The target is chemosensory protein 19 from Endopterygota, one of a family of small, soluble insect proteins.

Target sequence: MKFFIAFLMLLGAVWCEQYTTKYDNINVDEILASERLLKNYFNCIMDRGACTPDADELKRVLPDALKSDCAKCSEKQKEMTKKVIHFLSHNKQQMWKELTAKYDPDGIYFEKYKDKFDS

The binder is a 71-residue minibinder with two helices, starting from this sequence: GPPPGEYSEEERRQILIEDTIEEIEEVIIKIIITIIARRQGVLSDEKARAILRRLRRELRELIIFLRLLQA

Predicted complex (target, then binder):
């Protein structure tokens, strides 16, 4: 009994690993509404400019999050992701194209997420 | 890999903080100059209001960016 419960808790600990939530309070709407802020974030993510701490973390985790369908994302991070993908794909199509060409050149992940939001 | 002969990410962030503060100071000075130019009749009220709207928006965005850099 105790040995089986300890094993399950160990498995749960590995399964419950999440990205840091240190930046979950960031106001994504403010960033998306500002061409200056959005451009700075885009340049960071594209390796074309310096990063804020939160953008650097996003850049670091972005490949794993795409591959894992955001399995390690907090609920807030999932909501922010939906908002950003919807905004870029509908309002910033050139940025969206460049972003997907860098991080999803085979078209496997971002189109799946885009369809999820548009339905 | 990272480019050679370069600042660390923390050093790049610090430079960006300093540049952002400098830019904030420049925008504040531009606001002051615009107010003075309107008062002296060099700028019409209409043109001065348009410039101030742009500068206030720019200032707000720079302050937000500075906060994000320091998070």
């Amino acid at each position: 009994m105790k040995f089986f419960i300890a094993f399950l808790m160990l498995l749960g600990a590995v399964w419950c690993e999440q990205y840091t939530t240190k930046y979950d309070n960031i106001n994504v709407d403010e960033i998306l509404a500002s061409e200056r802020l959005l451009k700075n974030y885009f340049n960071c993510i594209m390796d074309r400019g310096a990063c804020t701490p939160d953008a650097d973390e996003l850049k670091r985790v972005l490949p794993d999050a795409l591959k894992s369908d955001c399995a390690k994302c907090s609920e807030k991070q999932k909501e922010m992701t939906k908002k950003v993908i919807h905004f870029l794909s509908h309002n910033k199509q050139q940025m969206w194209k460049e972003l997907t060409a860098k991080y999803d050149p085979d078209g496997i992940y971002f189109e799946k997420y885009k369809d999820k939001f548009d339905s | 890999g990272p480019p050679p002969g370069e600042y660390s990410e923390e050093e790049r962030r610090q430079i960006l903080i300093e540049d952002t503060i400098e830019e904030i100071e420049e925008v504040i000075i531009k606001i002051i100059i615009t107010i003075i130019a309107r008062r002296q009749g060099v700028l019409s009220d209409e043109k001065a209001r348009a410039i101030l709207r742009r500068l206030r928006r720019e200032l707000r965005e720079l302050i937000i960016f500075l906060r994000l850099l320091q998070a």

The site on the target combines helical residues (Glu30, Arg36, Leu37, Asn40, Tyr41, Pro53, Asp54, Asp56) with loop residues (Tyr23, Ile26, Ser34, Ala50, Cys51, Thr52). All structures and outcomes here are computed predictions, with nothing measured in a lab. Each step makes substitutions in the parent, the best binder design so far.

## Step 1

Problem: Assume Arg60→Leu, Arg67→Thr and Ala71→Asn are introduced. Is binding predicted to drop?

Solution: Yes, it is predicted to drop, so the parent stays. Neither binder arginine has a steady target contact, and Ala71 only grazes target Pro53. The variant cannot be placed reliably on the target, and these sparse contacts do not explain why.

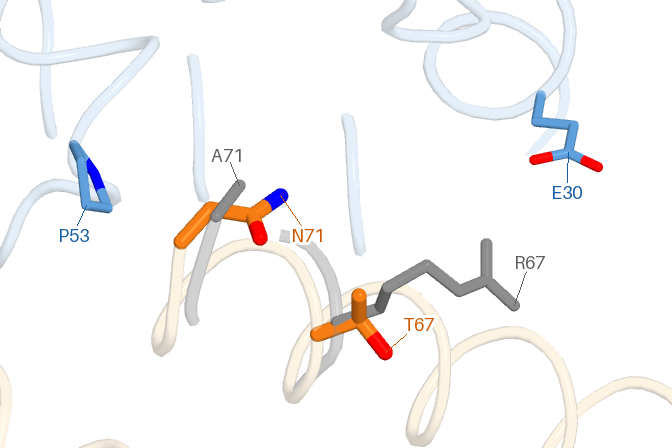
Ala71→Asn and Arg67→Thr near target Glu30 and Pro53, with old side chains gray, new ones orange and target residues blue. The close-ups each come from a single predicted structure, whose polar contacts are dashed; the text goes by what most predictions agree on, which may be fewer bonds.

## Step 2

Problem: My budget covers only variants predicted to improve binding. Does Glu61→Asp qualify?

Solution: It doesn't; predicted binding is flat, and Glu61 stays. On binder helix 2, Glu61 hydrogen-bonds to target Ser34 and lies against Ser34 and Arg36. The shorter aspartate keeps the bond but loses the packing, while binder Glu9 gains a possibly compensating hydrogen bond to the target's Cys51 backbone.

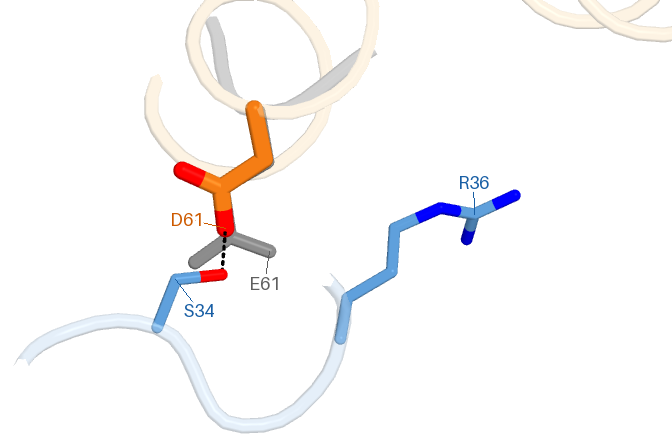
Glu61→Asp beside target Ser34 and Arg36.

## Step 3

Problem: What do Glu9→Pro and Glu61→Asp do to the interaction?

Solution: Nothing notable; the modelled interaction holds, and the parent is kept. Proline removes a helix 1 negative charge near target Asp56 but forms no steady contact, while Asp61 again bonds to target Ser34. Any relief of repulsion brings no net gain.

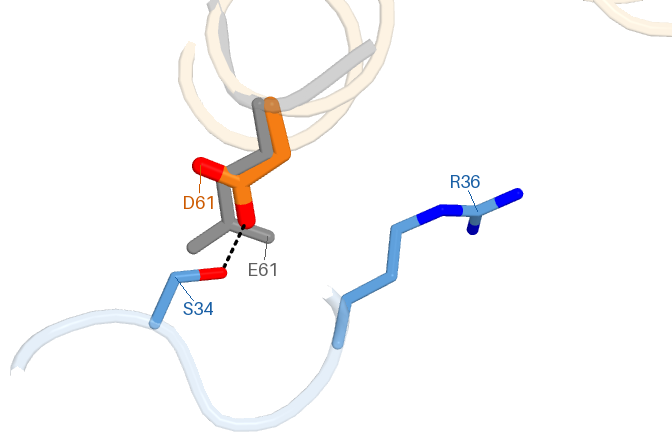
Glu61→Asp with target Ser34 and Arg36.

## Step 4

Problem: How does the variant with Arg13→Glu and Glu61→Asp stack up against the parent?

Solution: It falls behind in predicted binding and is discarded. Binder Arg13, on helix 1, rests against target Pro53, whereas the variant has no dependable placement. Since Asp61 alone is neutral, Glu13 is the likelier cause, perhaps repelled by target Asp54 and Asp56.

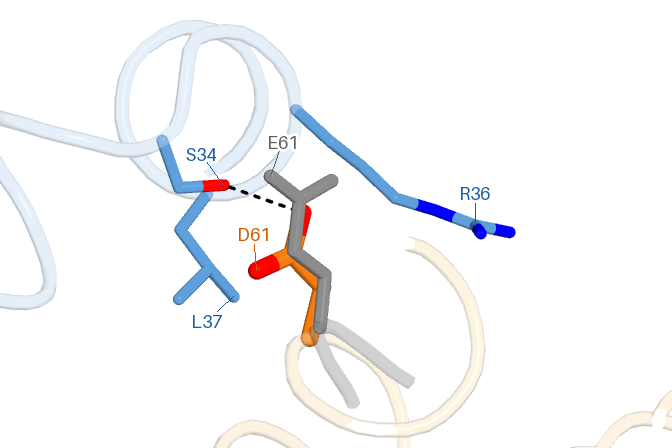
Glu61→Asp near target Ser34, Arg36 and Leu37.

## Step 5

Problem: Do Leu16→Asp and Leu68→Lys strengthen binding?

Solution: No, predicted binding gets weaker, and both leucines stay. Binder Leu16 meets target Ala50, and binder Leu68 sits against target Ile26 and Tyr41. The variant's position is uncertain. Burying charges against these largely nonpolar surfaces is probably costly, though neither substitution is tested alone.

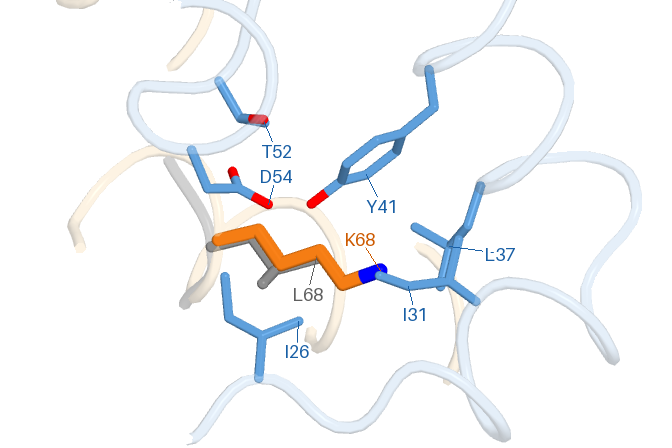
Leu68→Lys, laid onto the parent's pose, near target Ile26, Leu37 and Tyr41.

## Step 6

Problem: Suppose Glu18→Gln, Glu58→Asp and Ala71→Gln are introduced. Is binding predicted to drop?

Solution: No, it is predicted to rise greatly, and this variant becomes the parent. Where the binder's terminal Ala71 only brushes target Pro53, Gln71 reaches target Tyr23, Pro53 and Asp54, hydrogen-bonding to the last. Binder Asp58 preserves the salt bridge to target Arg36, and position 18 has no steady contact before or after. The longer, polar Gln71 is the most plausible contributor, but the substitutions are not separated.

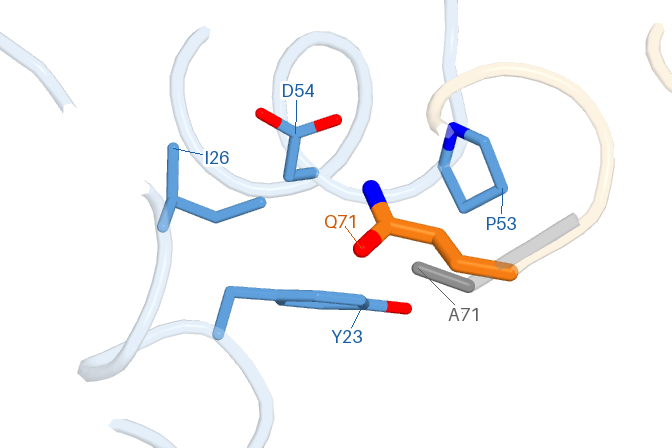
Ala71→Gln among target Tyr23, Ile26, Pro53 and Asp54.

## Step 7

Problem: If only predicted improvements are worth making, does Glu61→Tyr qualify?

Solution: It doesn't; predicted binding falls sharply, and the parent stands. Binder Glu61 now forms a salt bridge with target Arg36 as well as its bond to Ser34. With tyrosine, no convincing complex emerges. Since aspartate is tolerated, this position seems to suit an acid better than a bulky, neutral ring.

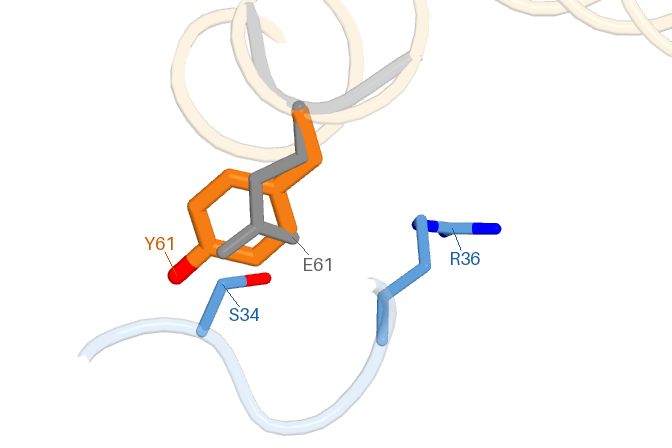
Glu61→Tyr, laid onto the parent's pose, beside target Ser34 and Arg36.

## Step 8

Problem: What does Phe65→Leu do to the interaction?

Solution: It tightens the predicted interaction and is carried forward. On helix 2, Phe65 touches target Leu37, Asn40 and Thr52; leucine keeps the first two. Binder Glu9 gains packing against target Cys51, while binder Gln71 loses its packing against target Asp54. The smaller hydrophobic side chain may let the helices settle more comfortably.

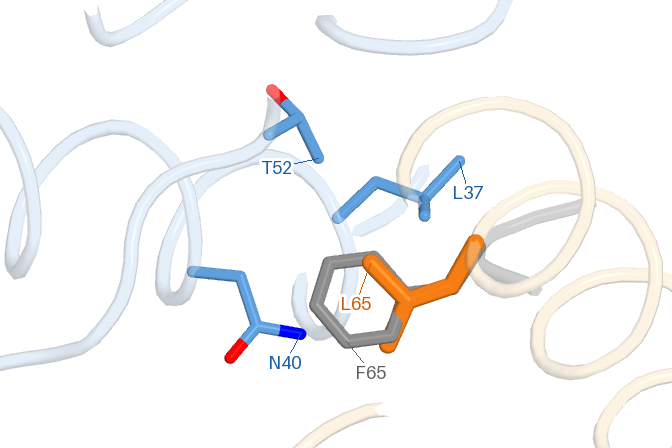
Phe65→Leu with target Leu37, Asn40 and Thr52.

## Step 9

Problem: How does a binder with Arg54→Asp and Glu61→Asp compare with the parent?

Solution: It is roughly level in predicted binding and is not adopted. Binder position 54 has no steady contact either way, and Asp61 retains only the bond to target Ser34. Salt bridges from binder positions 58 and 61 to target Arg36 disappear, as does one from binder Arg60 to target Glu30, suggesting that these are dispensable here.

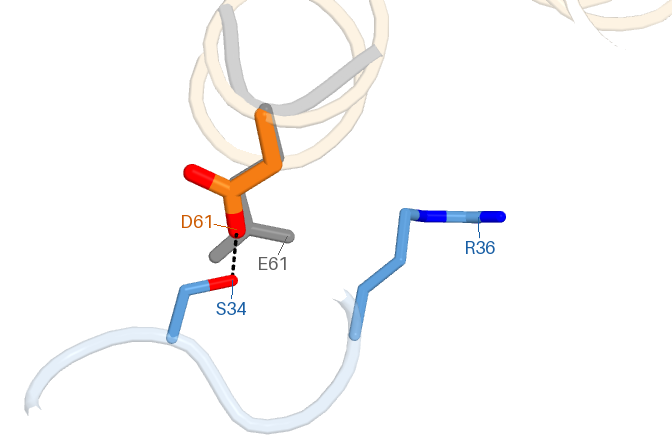
Glu61→Asp next to target Ser34 and Arg36.

## Step 10

Problem: Do Glu61→Tyr, Leu65→Val and Leu69→Asn strengthen binding?

Solution: No, predicted binding is far weaker, so the parent remains. Binder Leu65 covers target Leu37 and Asn40, and binder Leu69 meets target Thr52; the variant has no trustworthy placement. Tyr61 is already very damaging in step 7, so little can be concluded about valine or asparagine.

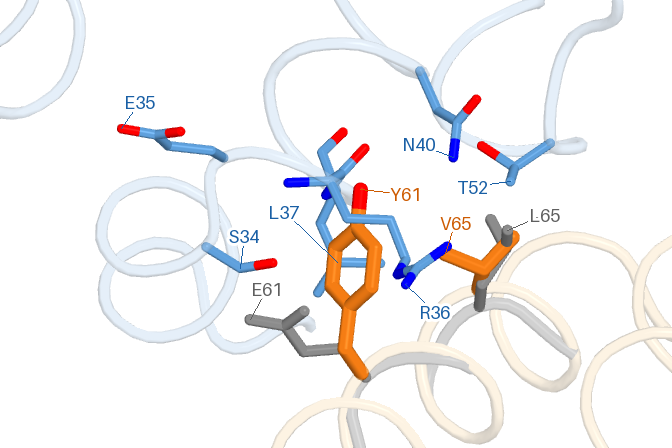
Glu61→Tyr and Leu65→Val, laid onto the parent's pose, near target Ser34, Arg36, Leu37 and Asn40.

## Step 11

Problem: Assume Leu65→Arg, Leu68→Trp and Gln71→Met are made. Is binding predicted to drop?

Solution: Yes, a steep drop is predicted, and none is kept. The parent's two leucines fit against target Leu37, Asn40, Tyr41 and Thr52, and its Gln71 bonds to target Asp54. The variant's arrangement is unresolved. Added charge, extra bulk or the missing amide could each contribute.

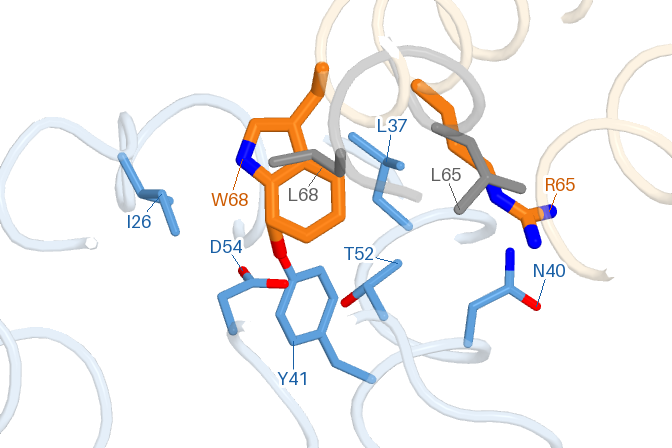
Leu68→Trp and Leu65→Arg near target Leu37, Asn40, Tyr41 and Thr52.

## Step 12

Problem: I can afford only predicted gains. Does combining Glu9→Pro, Ile21→Lys and Leu69→Tyr qualify?

Solution: It doesn't; predicted binding goes down, and the parent stays. Binder Tyr69 adds target Cys51 to leucine's contact with Thr52, but Pro9 gives up Glu9's packing and hydrogen bond with that cysteine. Binder position 21 has no steady contact in either form. The ring may be a poor trade for the lost bond.

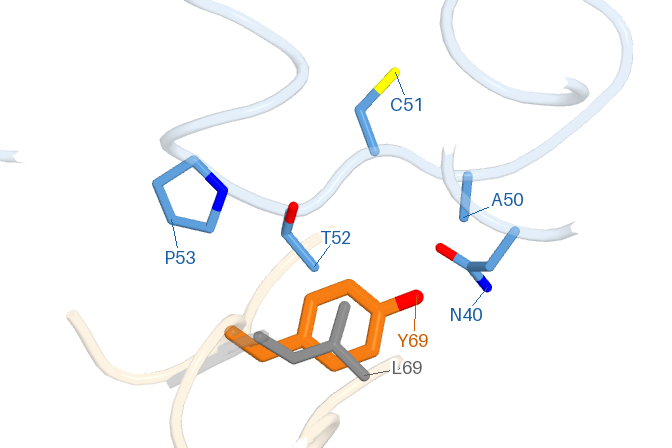
Leu69→Tyr near target Asn40, Cys51 and Thr52.

## Step 13

Problem: What happens to the interaction with Ile32→Pro and Leu69→Tyr?

Solution: It is predicted to loosen, and the pair is set aside. Tyr69 meets target Thr52 as leucine does, but binder Glu9 loses its hold on target Cys51. Binder position 32 makes no steady contact, though proline could distort helix 1.

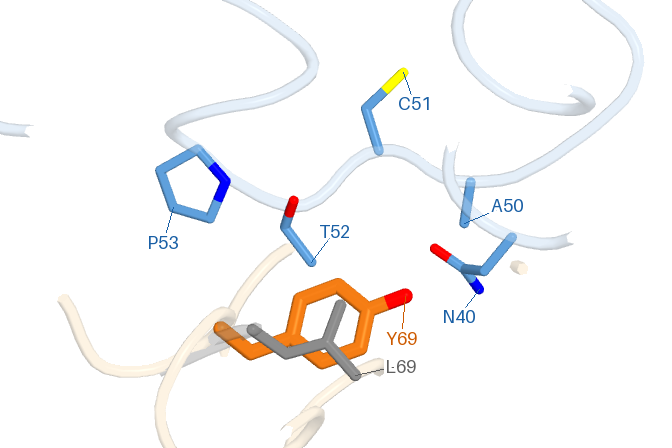
Leu69→Tyr beside target Ala50, Cys51 and Thr52.

## Step 14

Problem: How does Leu69→Tyr alone stack up against the parent?

Solution: It trails in predicted binding, so Leu69 stays. The contact with target Thr52 persists, yet binder Glu9 again parts from target Cys51. Tyrosine could therefore account for the previous two outcomes, perhaps because its ring lacks room in this parent.

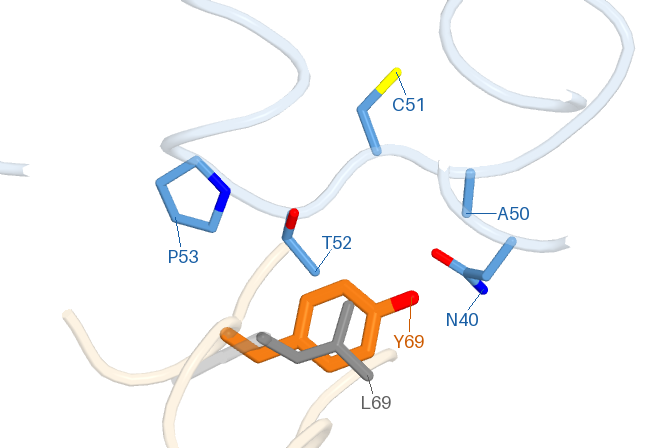
Leu69→Tyr with target Asn40, Ala50, Cys51, Thr52 and Pro53.

## Step 15

Problem: Do Leu69→Arg and Gln71→Glu strengthen binding?

Solution: No, predicted binding weakens greatly, and both are discarded. The variant yields no reliable complex. Arginine brings charge to leucine's place against target Thr52, and glutamate may repel target Asp54, the hydrogen-bond partner of binder Gln71. Their effects cannot be separated.

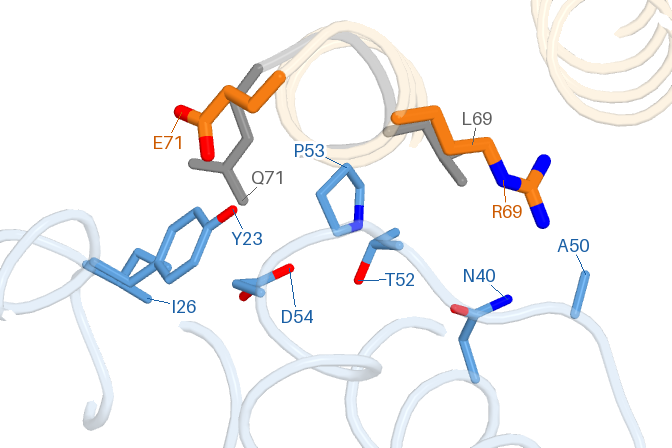
Gln71→Glu and Leu69→Arg near target Tyr23, Thr52, Pro53 and Asp54.

## Step 16

Problem: Suppose Leu69→Phe is introduced. Is binding predicted to drop?

Solution: Yes, a large drop is predicted, and the parent stands. Phenylalanine reaches target Cys51 as well as Thr52, but binder Glu9 loses its bond and packing with that cysteine. Crowding is again plausible, although the contacts do not explain why it fares worse than tyrosine.

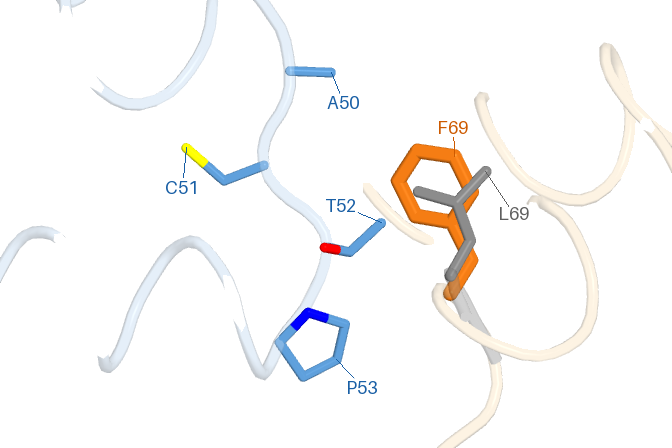
Leu69→Phe beside target Ala50, Cys51, Thr52 and Pro53.

## Step 17

Problem: With a budget only for predicted improvements, does Leu16→Ala plus Leu69→Tyr qualify?

Solution: It qualifies; predicted binding goes up, and both are kept. Binder Ala16 only skims target Ala50, which Leu16 had covered. Tyr69 now lies against target Ala50, Cys51 and Thr52 and hydrogen-bonds to Asn40. Binder Glu9 keeps its contacts, and Gln71 regains packing against target Asp54.

Only Ala16 distinguishes this variant from step 14, so trimming helix 1 probably makes room for the ring on helix 2. Ala16 without tyrosine is untested.

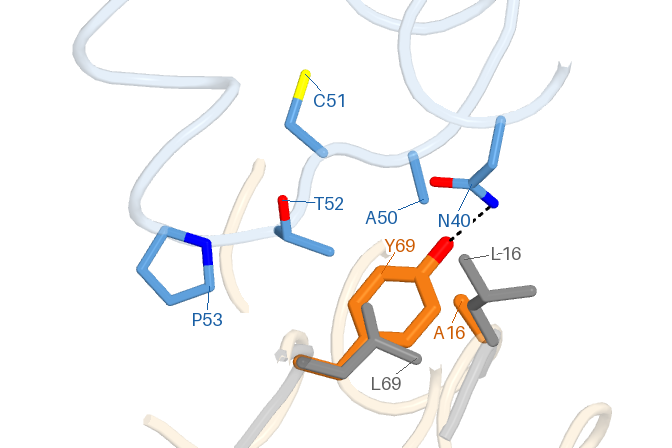
Leu69→Tyr and Leu16→Ala near target Asn40, Ala50, Cys51 and Thr52.

## What the target wants

The best design comes from step 17 and is predicted to bind far better than the start, with a confidently modelled interface. It carries Leu16→Ala, Glu18→Gln, Glu58→Asp, Phe65→Leu, Leu69→Tyr and Ala71→Gln.

Final sequence: GPPPGEYSEEERRQIAIQDTIEEIEEVIIKIIITIIARRQGVLSDEKARAILRRLRRDLRELIILLRLYQQ

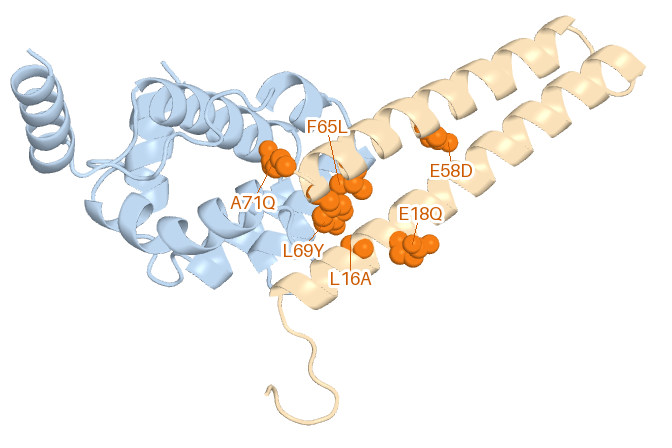
The final complex, with the target pale blue, the binder pale orange and side chains that differ from the start as orange spheres.

The predictions favor an aliphatic core on binder helix 2, with Ile64, Leu65 and Leu68 covering the surface around target Leu37 and Tyr41. Beside it, they favor Tyr69 paired with a small residue at 16, and probably a glutamine at 71 to donate a hydrogen bond to target Asp54.

Around that core, they favor an acid at binder position 61 for target Ser34. Binder Glu23, Asp58 and Glu61 pair with target Arg36, and binder Arg60 with target Glu30, though several of these bridges appear expendable. On helix 1, binder Glu9 and Arg13 hold the target's Cys51 backbone, and the arginine also pairs with target Asp56.

The predictions disfavor tyrosine at binder position 61 and an aromatic ring at 69 while Leu16 remains. On the less certain evidence of combined substitutions, they also disfavor acids at 13, 16 or 71 and positive charges at 65, 68 or 69.